User: What is the target, and what is the starting design?
Target, a hexosyltransferase from Oesophagostomum dentatum: MLAAYRWVHENHPRKFILKMDSDIVAFLDKIEPVLGNPSDKTVQCHPYTGTVPDRNSSSPWYVPESVYREYYLPDYCSGPLYLMSPAALAAILQVAPEEKVFEVEDAFFTGVLAAKAGVVMEKIRGIWVKKKESQPCVNNKGTVISYPIHSDDPARLTEAWKHLRQLRCRYPVEHFILTFLYND
Starting design, a 71-residue minibinder: MRVLVLDRDPDGSGSVTLVDDDGAVTVPFSPDDDRVELPVGDDPRIVVRLGPDDELFIEINDDLVVVYRRR

Modelled complex:
């Protein structure tokens, strides 16, 4: 991720970054209106708060005390999807050499580095982290920006996509739904 | 509505397909390609680039780039 963010900063220094994992669907028509001022140091996401680092060296989420010694992680963005301003990226990359990298990428970039860089975290609505959400849009009041698929089956992707169209709560617009089909 | 489909083989070759209400456009790529351009209407184009660490960069417009992480 660090090399990818350096590449974006060097090649697209004025663009917002939408970071997303392959196991979600995002509605780009819902993302464009939430872009803020590119000169503000901002990350926009579904925040996690009060998270304790996993100190077990057998954990895939291991954060050793040698790289982060505080009892709580700073507030950080849910890693499936977040938005980062170009000013936030620049500031994060400037402080990155001063910090010891750890493997929980979303906590590192949007938590530790963002806090050190003076990046402001903004909560945005419509980023779903669980499939169980059952509240449909009522009178076009609901918003869906992204939804987890948690599926390696293309048939389940098609079913999730049909469901997500019902959750959009607004008239369809010409926009991208990013879907990544990985076949070997 | 538009859907972007990436189909990638183990050797790094594959294709990018853009599906909309009117049809589909598929552009193949080889492992040596660092970008794929998709013709979208008259003016905007979607550029897909292969990143250094299995990331994809999707250049949407002047204001936004997507960093797409494969699980």
């Amino acid at each position: 991720m660090l090399a990818a963010y350096r590449w974006v900063h060097e090649n697209h220094p004025r663009k917002f970054i939408l970071k997303m994992d392959s196991d979600i669907v995002a509605f780009l028509d819902k993302i464009e209106p939430v872009l803020g001022n590119p000169s503000d140091k901002t990350v926009q996401c579904h925040p996690y708060t009060g998270t304790v680092p996993d100190r077990n060296s057998s954990s895939p989420w291991y954060v050793p005390e040698s790289v982060y010694r505080e009892y709580y992680l700073p507030d950080y963005c849910s890693g499936p999807l977040y938005l980062m301003s170009p000013a936030a990226l620049a500031a994060i990359l400037q402080v990155a050499p001063e910090e010891k990298v750890f493997e929980v990428e979303d906590a590192f970039f949007t938590g530790v580095l963002a806090a050190k860089a003076g990046v402001v975290m903004e909560k945005i609505r419509g980023i779903w982290v669980k499939k169980k959400e059952s509240q449909p849009c009522v009178n076009n009041k609901g918003t869906v920006i992204s939804y987890p698929i948690h599926s390696d089956d293309p048939a389940r992707l098609t079913e999730a996509w049909k469901h997500l169209r019902q959750l959009r709560c607004r008239y369809p617009v010409e926009h991208f739904i990013l879907t990544f089909l990985y076949n070997d | 509505m538009r859907v972007l489909v990436l189909d990638r083989d183990p050797d790094g070759s594959g294709s990018v397909t853009l599906v909309d209400d009117d049809g589909a456009v598929t552009v193949p790529f080889s492992p040596d390609d660092d970008r794929v351009e998709l013709p979208v209407g008259d003016d905007p184009r979607i550029v897909v680039r292969l990143g250094p660490d299995d990331e994809l960069f999707i250049e949407i417009n002047d204001d936004l780039v997507v960093v797409y992480r494969r699980r």

Model: The binder lies against the target strand by strand. Its residues 63–69 pair with target residues 16–22, its first strand runs along the target's C-terminal tail, and its Phe57 rests on the target's opening helix. Every structure and outcome here is computed, and none is measured. Throughout, mutated residues are the binder's and the partners they touch are the target's.

User: What do R8D and E59F do? Arg8 packs on Tyr182, and Glu59 hydrogen-bonds to His12.

Model: Predicted binding is greatly reduced, with no reliable pose. Phenylalanine cannot keep that hydrogen bond, which may matter, though the charge reversal at position 8 could also contribute.

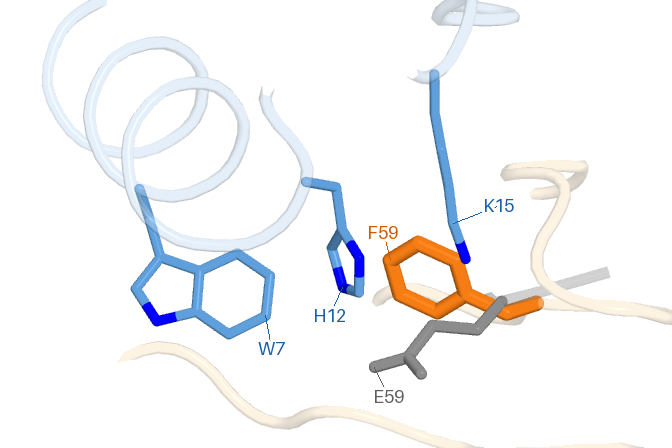
E59F overlaid on the earlier pose near Trp7, His12 and Lys15, with the old side chain gray, the new one orange and target residues blue. Here and below, any dashes link polar atoms that lie close in one sampled model; only those that persist from model to model count as bonds in the text.

User: How about P44W and Y68H? Pro44 has no steady partner, while Tyr68 touches Met20, Ser22 and Phe180.

Model: This candidate is a better predicted binder and becomes the running best. Trp44 reaches Leu28, Asp29, Glu32 and Phe176, His68 hydrogen-bonds to Ser22 and Tyr182, and the first strand gains backbone bonds to the tail. Added buried surface and polar pairing could both help.

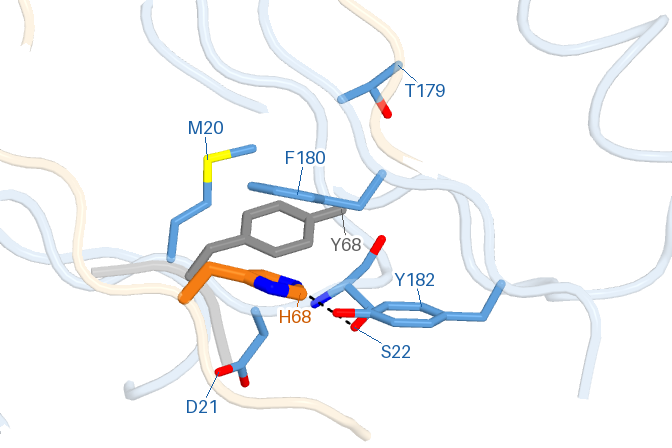
Y68H beside target Met20, Asp21, Ser22, Phe180 and Tyr182.

User: And V3F with R70Y? Val3 sits on Trp161 and Ile177; Arg70 touches Tyr182 and forms a salt bridge with Asp184.

Model: Predicted binding is essentially unchanged, so neither is kept. Phe3 adds Leu164, while Tyr70 holds Tyr182 but loses the salt bridge. The effects may be small or may cancel.

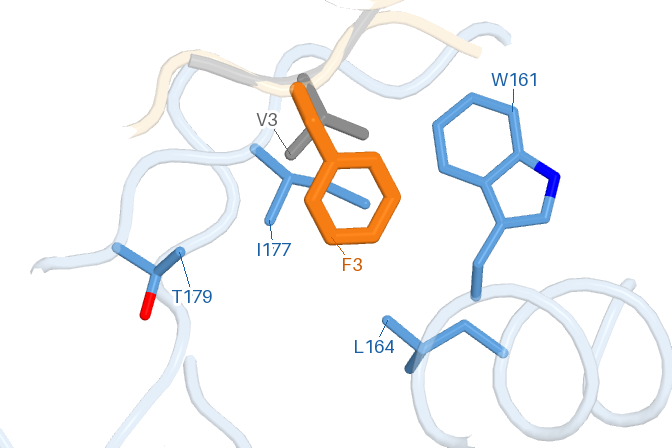
V3F among target Trp161, Leu164, Ile177 and Thr179.

User: What about E59P and L64F? Glu59 bonds with His12 and Lys15, and Leu64 lies against Phe16, Leu18 and Leu35.

Model: The pair is predicted to be severely damaging, and no dependable pose emerges. Proline removes both the carboxylate and a backbone NH from a strand, a plausible cause, although phenylalanine may also fit poorly.

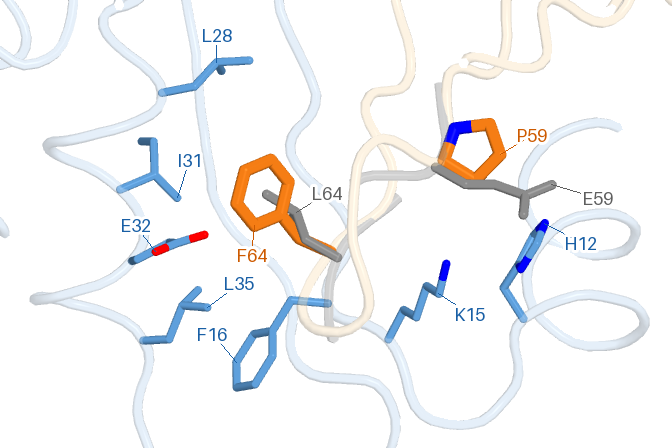
L64F and E59P near target His12, Lys15, Phe16 and Leu35.

User: How do W44E and D63P fare? Trp44 covers Leu28, Asp29, Glu32 and Phe176, and Asp63 pairs its backbone with Phe16.

Model: They are computed to be highly unfavorable, leaving the placement uncertain. Glutamate would put negative charge beside Asp29 and Glu32, and proline could interrupt the strand pairing.

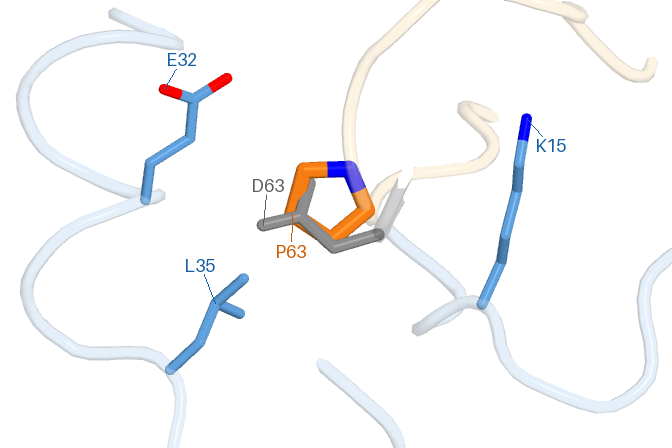
D63P near target Lys15, Glu32 and Leu35.

User: What happens with V3L, R49Y and D62E? Val3 touches Trp161 and Ile177, Arg49 rests on Trp7, and Asp62 grazes Lys15.

Model: They are predicted to be tolerated, without enough gain to be kept. All three retain their partners, and Tyr49 adds a hydrogen bond to His12. These positions appear permissive in this pose.

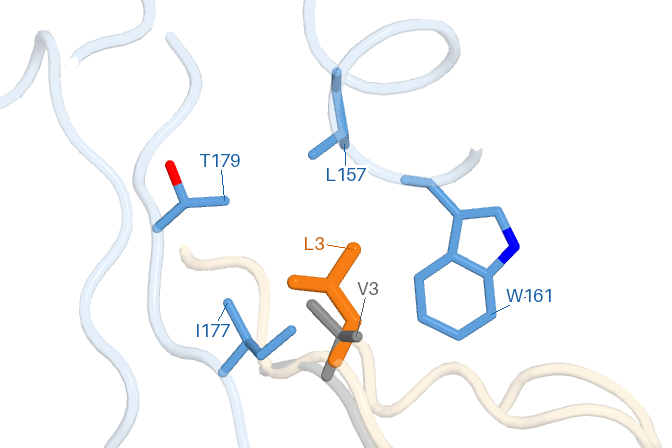
V3L beside target Leu157, Trp161, Ile177 and Thr179.

User: And R2L with L64F? Arg2 forms a salt bridge with Glu174 and backbone bonds with His175 and Ile177; Leu64 touches Phe16, Leu18 and Leu35.

Model: This is a poorer predicted binder. Leu2 loses Glu174 and His175, and Phe64 trades Leu35 for Leu28 and Ile31. Either the lost bonds or the bulkier ring could be responsible.

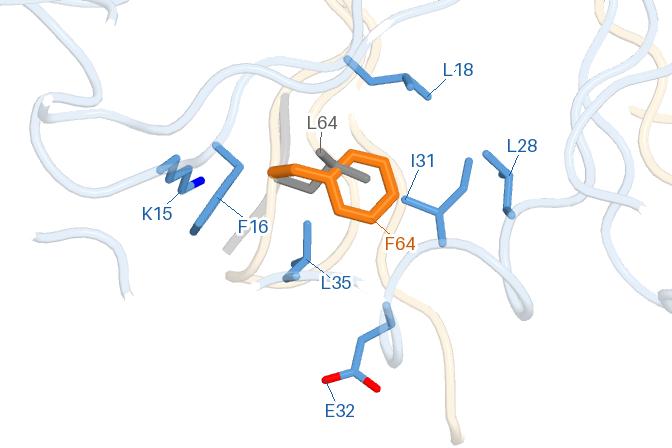
L64F among target Phe16, Leu18, Leu28, Ile31 and Leu35.

User: What of L18Y, D54G and E55W? Binder Leu18 touches Phe176, Asp54 has no lasting contact, and Glu55 touches Ala4 and bonds to the backbone of target Met1.

Model: The set is predicted to be advantageous, and all three enter the running best. Trp55 lies on target Met1 and Ala4, Tyr18 keeps Phe176, and Gly54 stays clear. A broad ring plausibly suits that nonpolar helix end, but its share of the gain is not isolated.

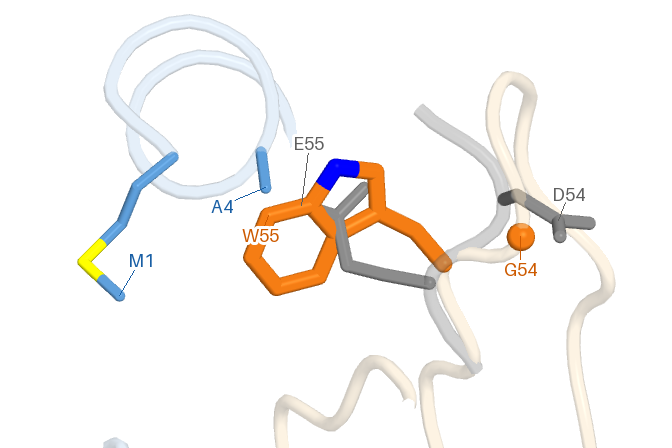
E55W and D54G near target Met1 and Ala4.

User: Now D63L, L64I and H68P? Asp63 pairs with Phe16 near the like-charged Glu32, Leu64 touches Phe16, Leu18 and Leu35, and His68 bonds to Met20 and Tyr182.

Model: Predicted binding is about the same, and the running best stands. The pose differs, however: Leu63 meets Phe16 and Leu35, Ile64 pairs with Phe16 and Leu18 while facing Val8 and Ile17, and Pro68 touches Lys19. The strand seems to slip into another register, which may compensate for the lost bonds.

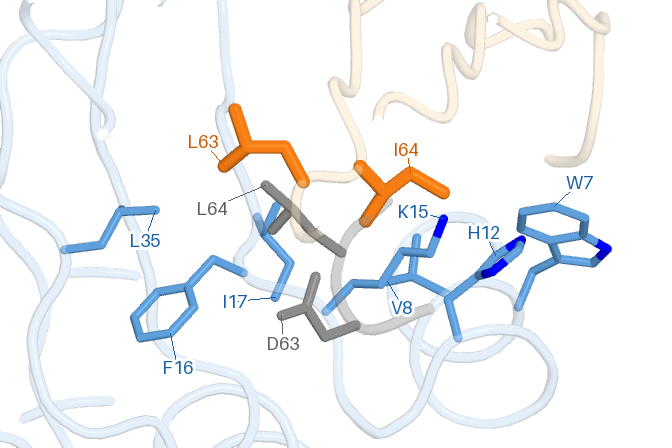
L64I and D63L near target Val8, Phe16, Ile17 and Leu35, with the old binder overlaid on the new pose.

User: What do I46A and R71L do? Ile46 packs on Phe176, and Arg71 only brushes Ser22 and Asp23.

Model: Predicted binding is sharply reduced. Ala46 and binder Tyr18 both lose Phe176, while Leu71 remains marginal. Shrinking Ile46 may loosen the hydrophobic packing, and leucine cannot complement the nearby aspartates.

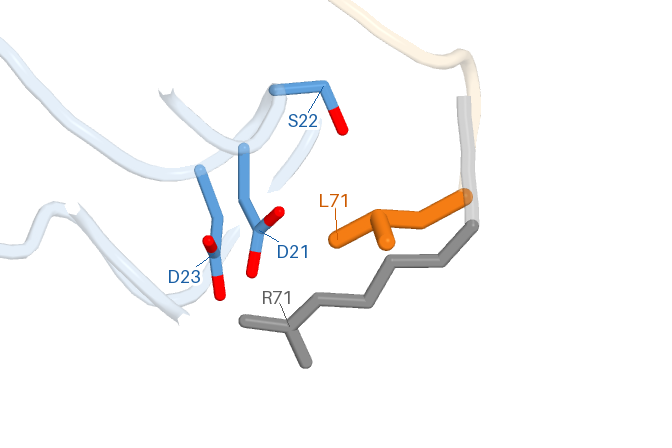
R71L near target Asp21, Ser22 and Asp23.

User: And L4I with L64G? Leu4 packs on Leu178 and pairs with Ile177 and Thr179; Leu64 covers Phe16, Leu18 and Leu35.

Model: The candidate is a far poorer predicted binder. It adopts a different pose in which neither position holds a steady contact. Glycine strips away a hydrophobic side chain and favors strands poorly, so it is the likelier cause.

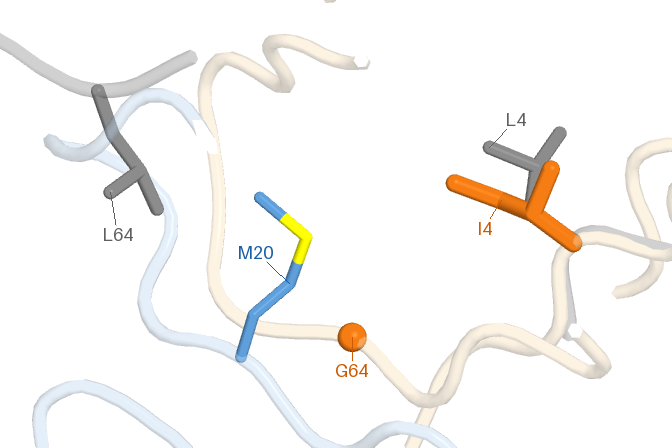
L64G and L4I with target Met20, the old binder overlaid on the new pose.

User: How about R2I and R71D? Arg2 bonds with Glu174, His175 and Ile177, and Arg71 skims Ser22 and Asp23.

Model: They are computed to be unfavorable. Ile2 loses Glu174 and His175, the first strand sheds other backbone bonds, and Asp71 sits near Asp21. Weaker pairing and charge repulsion are both plausible reasons.

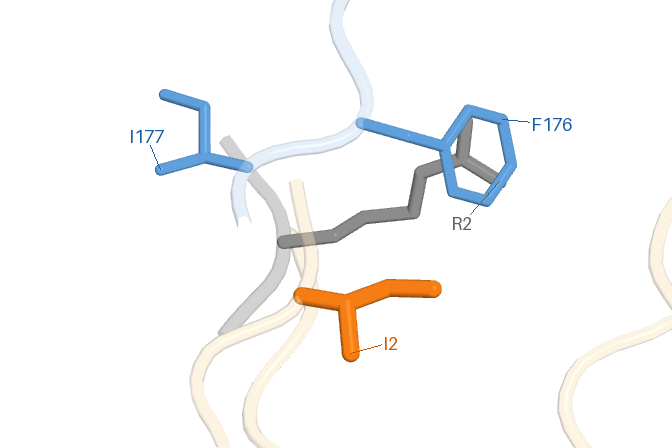
R2I by target Phe176 and Ile177, with the old binder overlaid on the new pose.

User: What about D7L and R70P? Asp7 touches Leu181 and bonds to Asn183; Arg70 touches Tyr182 and forms a salt bridge with Asp184.

Model: Predicted binding is improved, making this the running best. The pose shifts, and the first strand leaves the tail: Leu7 packs on Asp23, binder Arg2 bonds to Leu28 and Asp29, and binder Val3 meets Val25. Pro70 has no steady partner. Removing polar links to the tail may favor this arrangement.

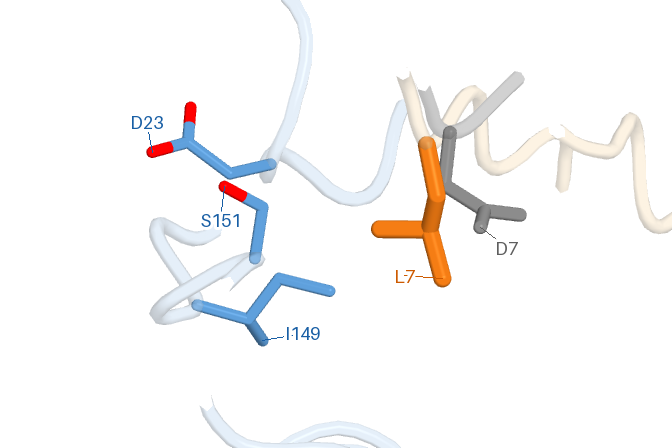
D7L near target Asp23, Ile149 and Ser151, with the old binder overlaid on the new pose.

User: And L6K with L7V? Leu6 touches Ser22 and pairs with Asp23, on which Leu7 packs.

Model: These are predicted to be strongly damaging. Neither new residue keeps a stable contact. A charged lysine and a shorter valine may unsettle the strand's new seat.

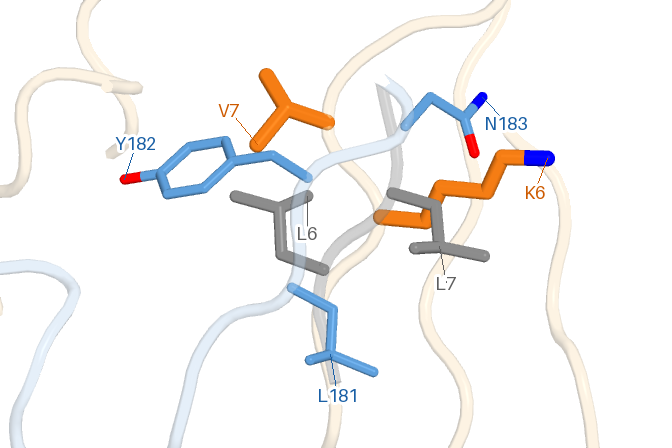
L6K and L7V with target Leu181, Tyr182 and Asn183, the old binder overlaid on the new pose.

User: What do D63L and H68P do on this running best? Asp63 pairs with Phe16, and His68 touches Asp21 and bonds to the Ser22 backbone.

Model: Predicted binding is reduced. Leu63 packs on Phe16 and Leu18, Pro68 touches Lys19, and binder Asp62 takes over the pairing with Phe16, suggesting a slipped register again. Their earlier tolerance may depend on L64I or on the earlier background.

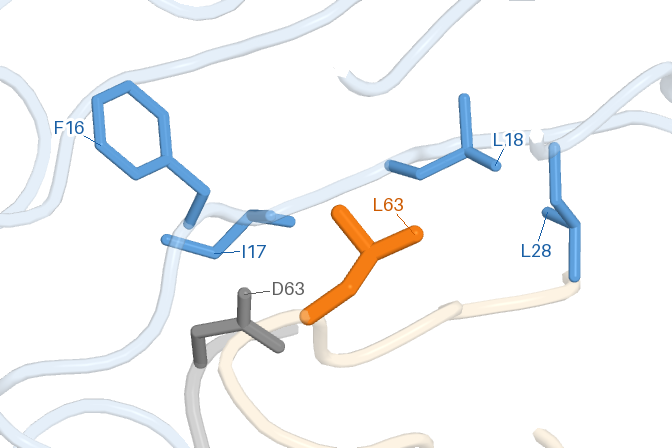
D63L near target Phe16, Ile17, Leu18 and Leu28, with the old binder overlaid on the new pose.

User: How do L7D and W55Q fare? Leu7 rests on Asp23, and Trp55 on target Met1 and Ala4.

Model: They give a much poorer predicted binder. Asp7 regains Leu181 and Asn183 as the first strand returns to the tail, and Gln55 keeps only Ala4. This suggests position 7 steers the strand, perhaps because aspartate would repel Asp23, though losing the tryptophan may also cost.

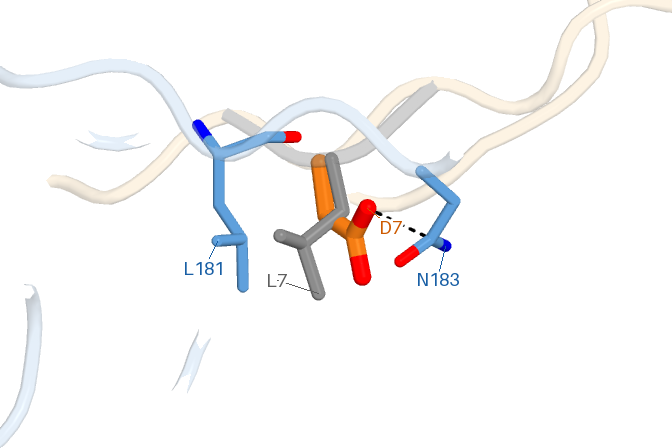
L7D by target Leu181 and Asn183, with the old binder overlaid on the new pose.

User: And L4Q with R8F? Leu4 pairs with Ala26 and packs on Leu28, while Arg8 touches Ser22.

Model: The combination is computed to be very unfavorable. The pose shifts, Gln4 only grazes Ala26, Leu28 and Trp161, and Phe8 finds no steady partner. Polar glutamine probably suits Leu28 poorly, although R8F may share the blame.

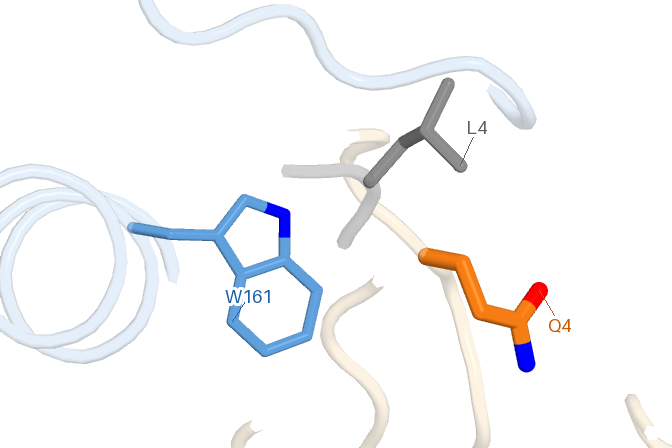
L4Q near target Trp161, with the old binder overlaid on the new pose.

User: Which design is best overall?

Model: The one carrying D7L, L18Y, P44W, D54G, E55W, Y68H and R70P, a far better predicted binder than the start, with a confidently modelled interface.
Its sequence: MRVLVLLRDPDGSGSVTYVDDDGAVTVPFSPDDDRVELPVGDDWRIVVRLGPDGWLFIEINDDLVVVHRPR

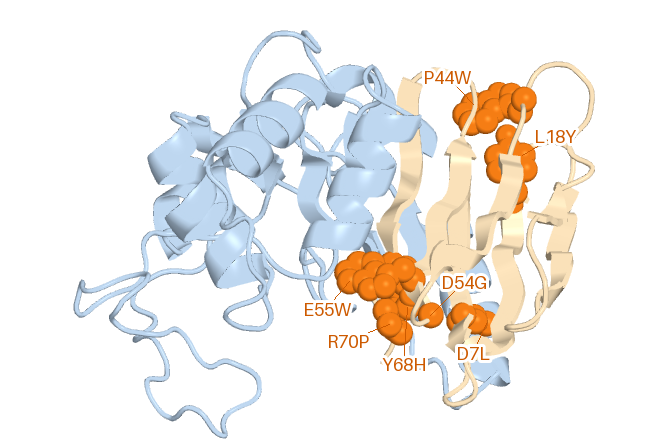
The whole final complex, with the target pale blue, the binder pale orange and side chains that differ from the start as orange spheres.

User: What does this target want from a binder?

Model: The predictions favor backbone pairing along two stretches: binder residues 63–68 with target 16–22, and binder residues 2–6 with target 23–29. Hydrophobic side chains line both, with the binder's Leu64, Val65, Val66 and Val67 against target Phe16, Ile17, Leu18 and Met20, and its Val3, Leu4, Val5 and Leu7 around target Asp23, Val25, Phe27 and Leu28.

They also favor aromatic cover, with binder Trp55 and Phe57 on the opening helix and Tyr18 and Trp44 on Leu28. Polar partners complete the edges: binder Glu59 for His12, His68 for Ser22, Arg69 for Glu105 and Arg71 for Asp23.

The predictions disfavor losing Glu59, shrinking Ile46 or Leu64, making Leu4 or Leu6 polar, and placing acids at binder positions 7, 44 or 71 near the target's own. Proline within the interface strands also looks risky. Since every candidate combines mutations, these single-position preferences remain inferences.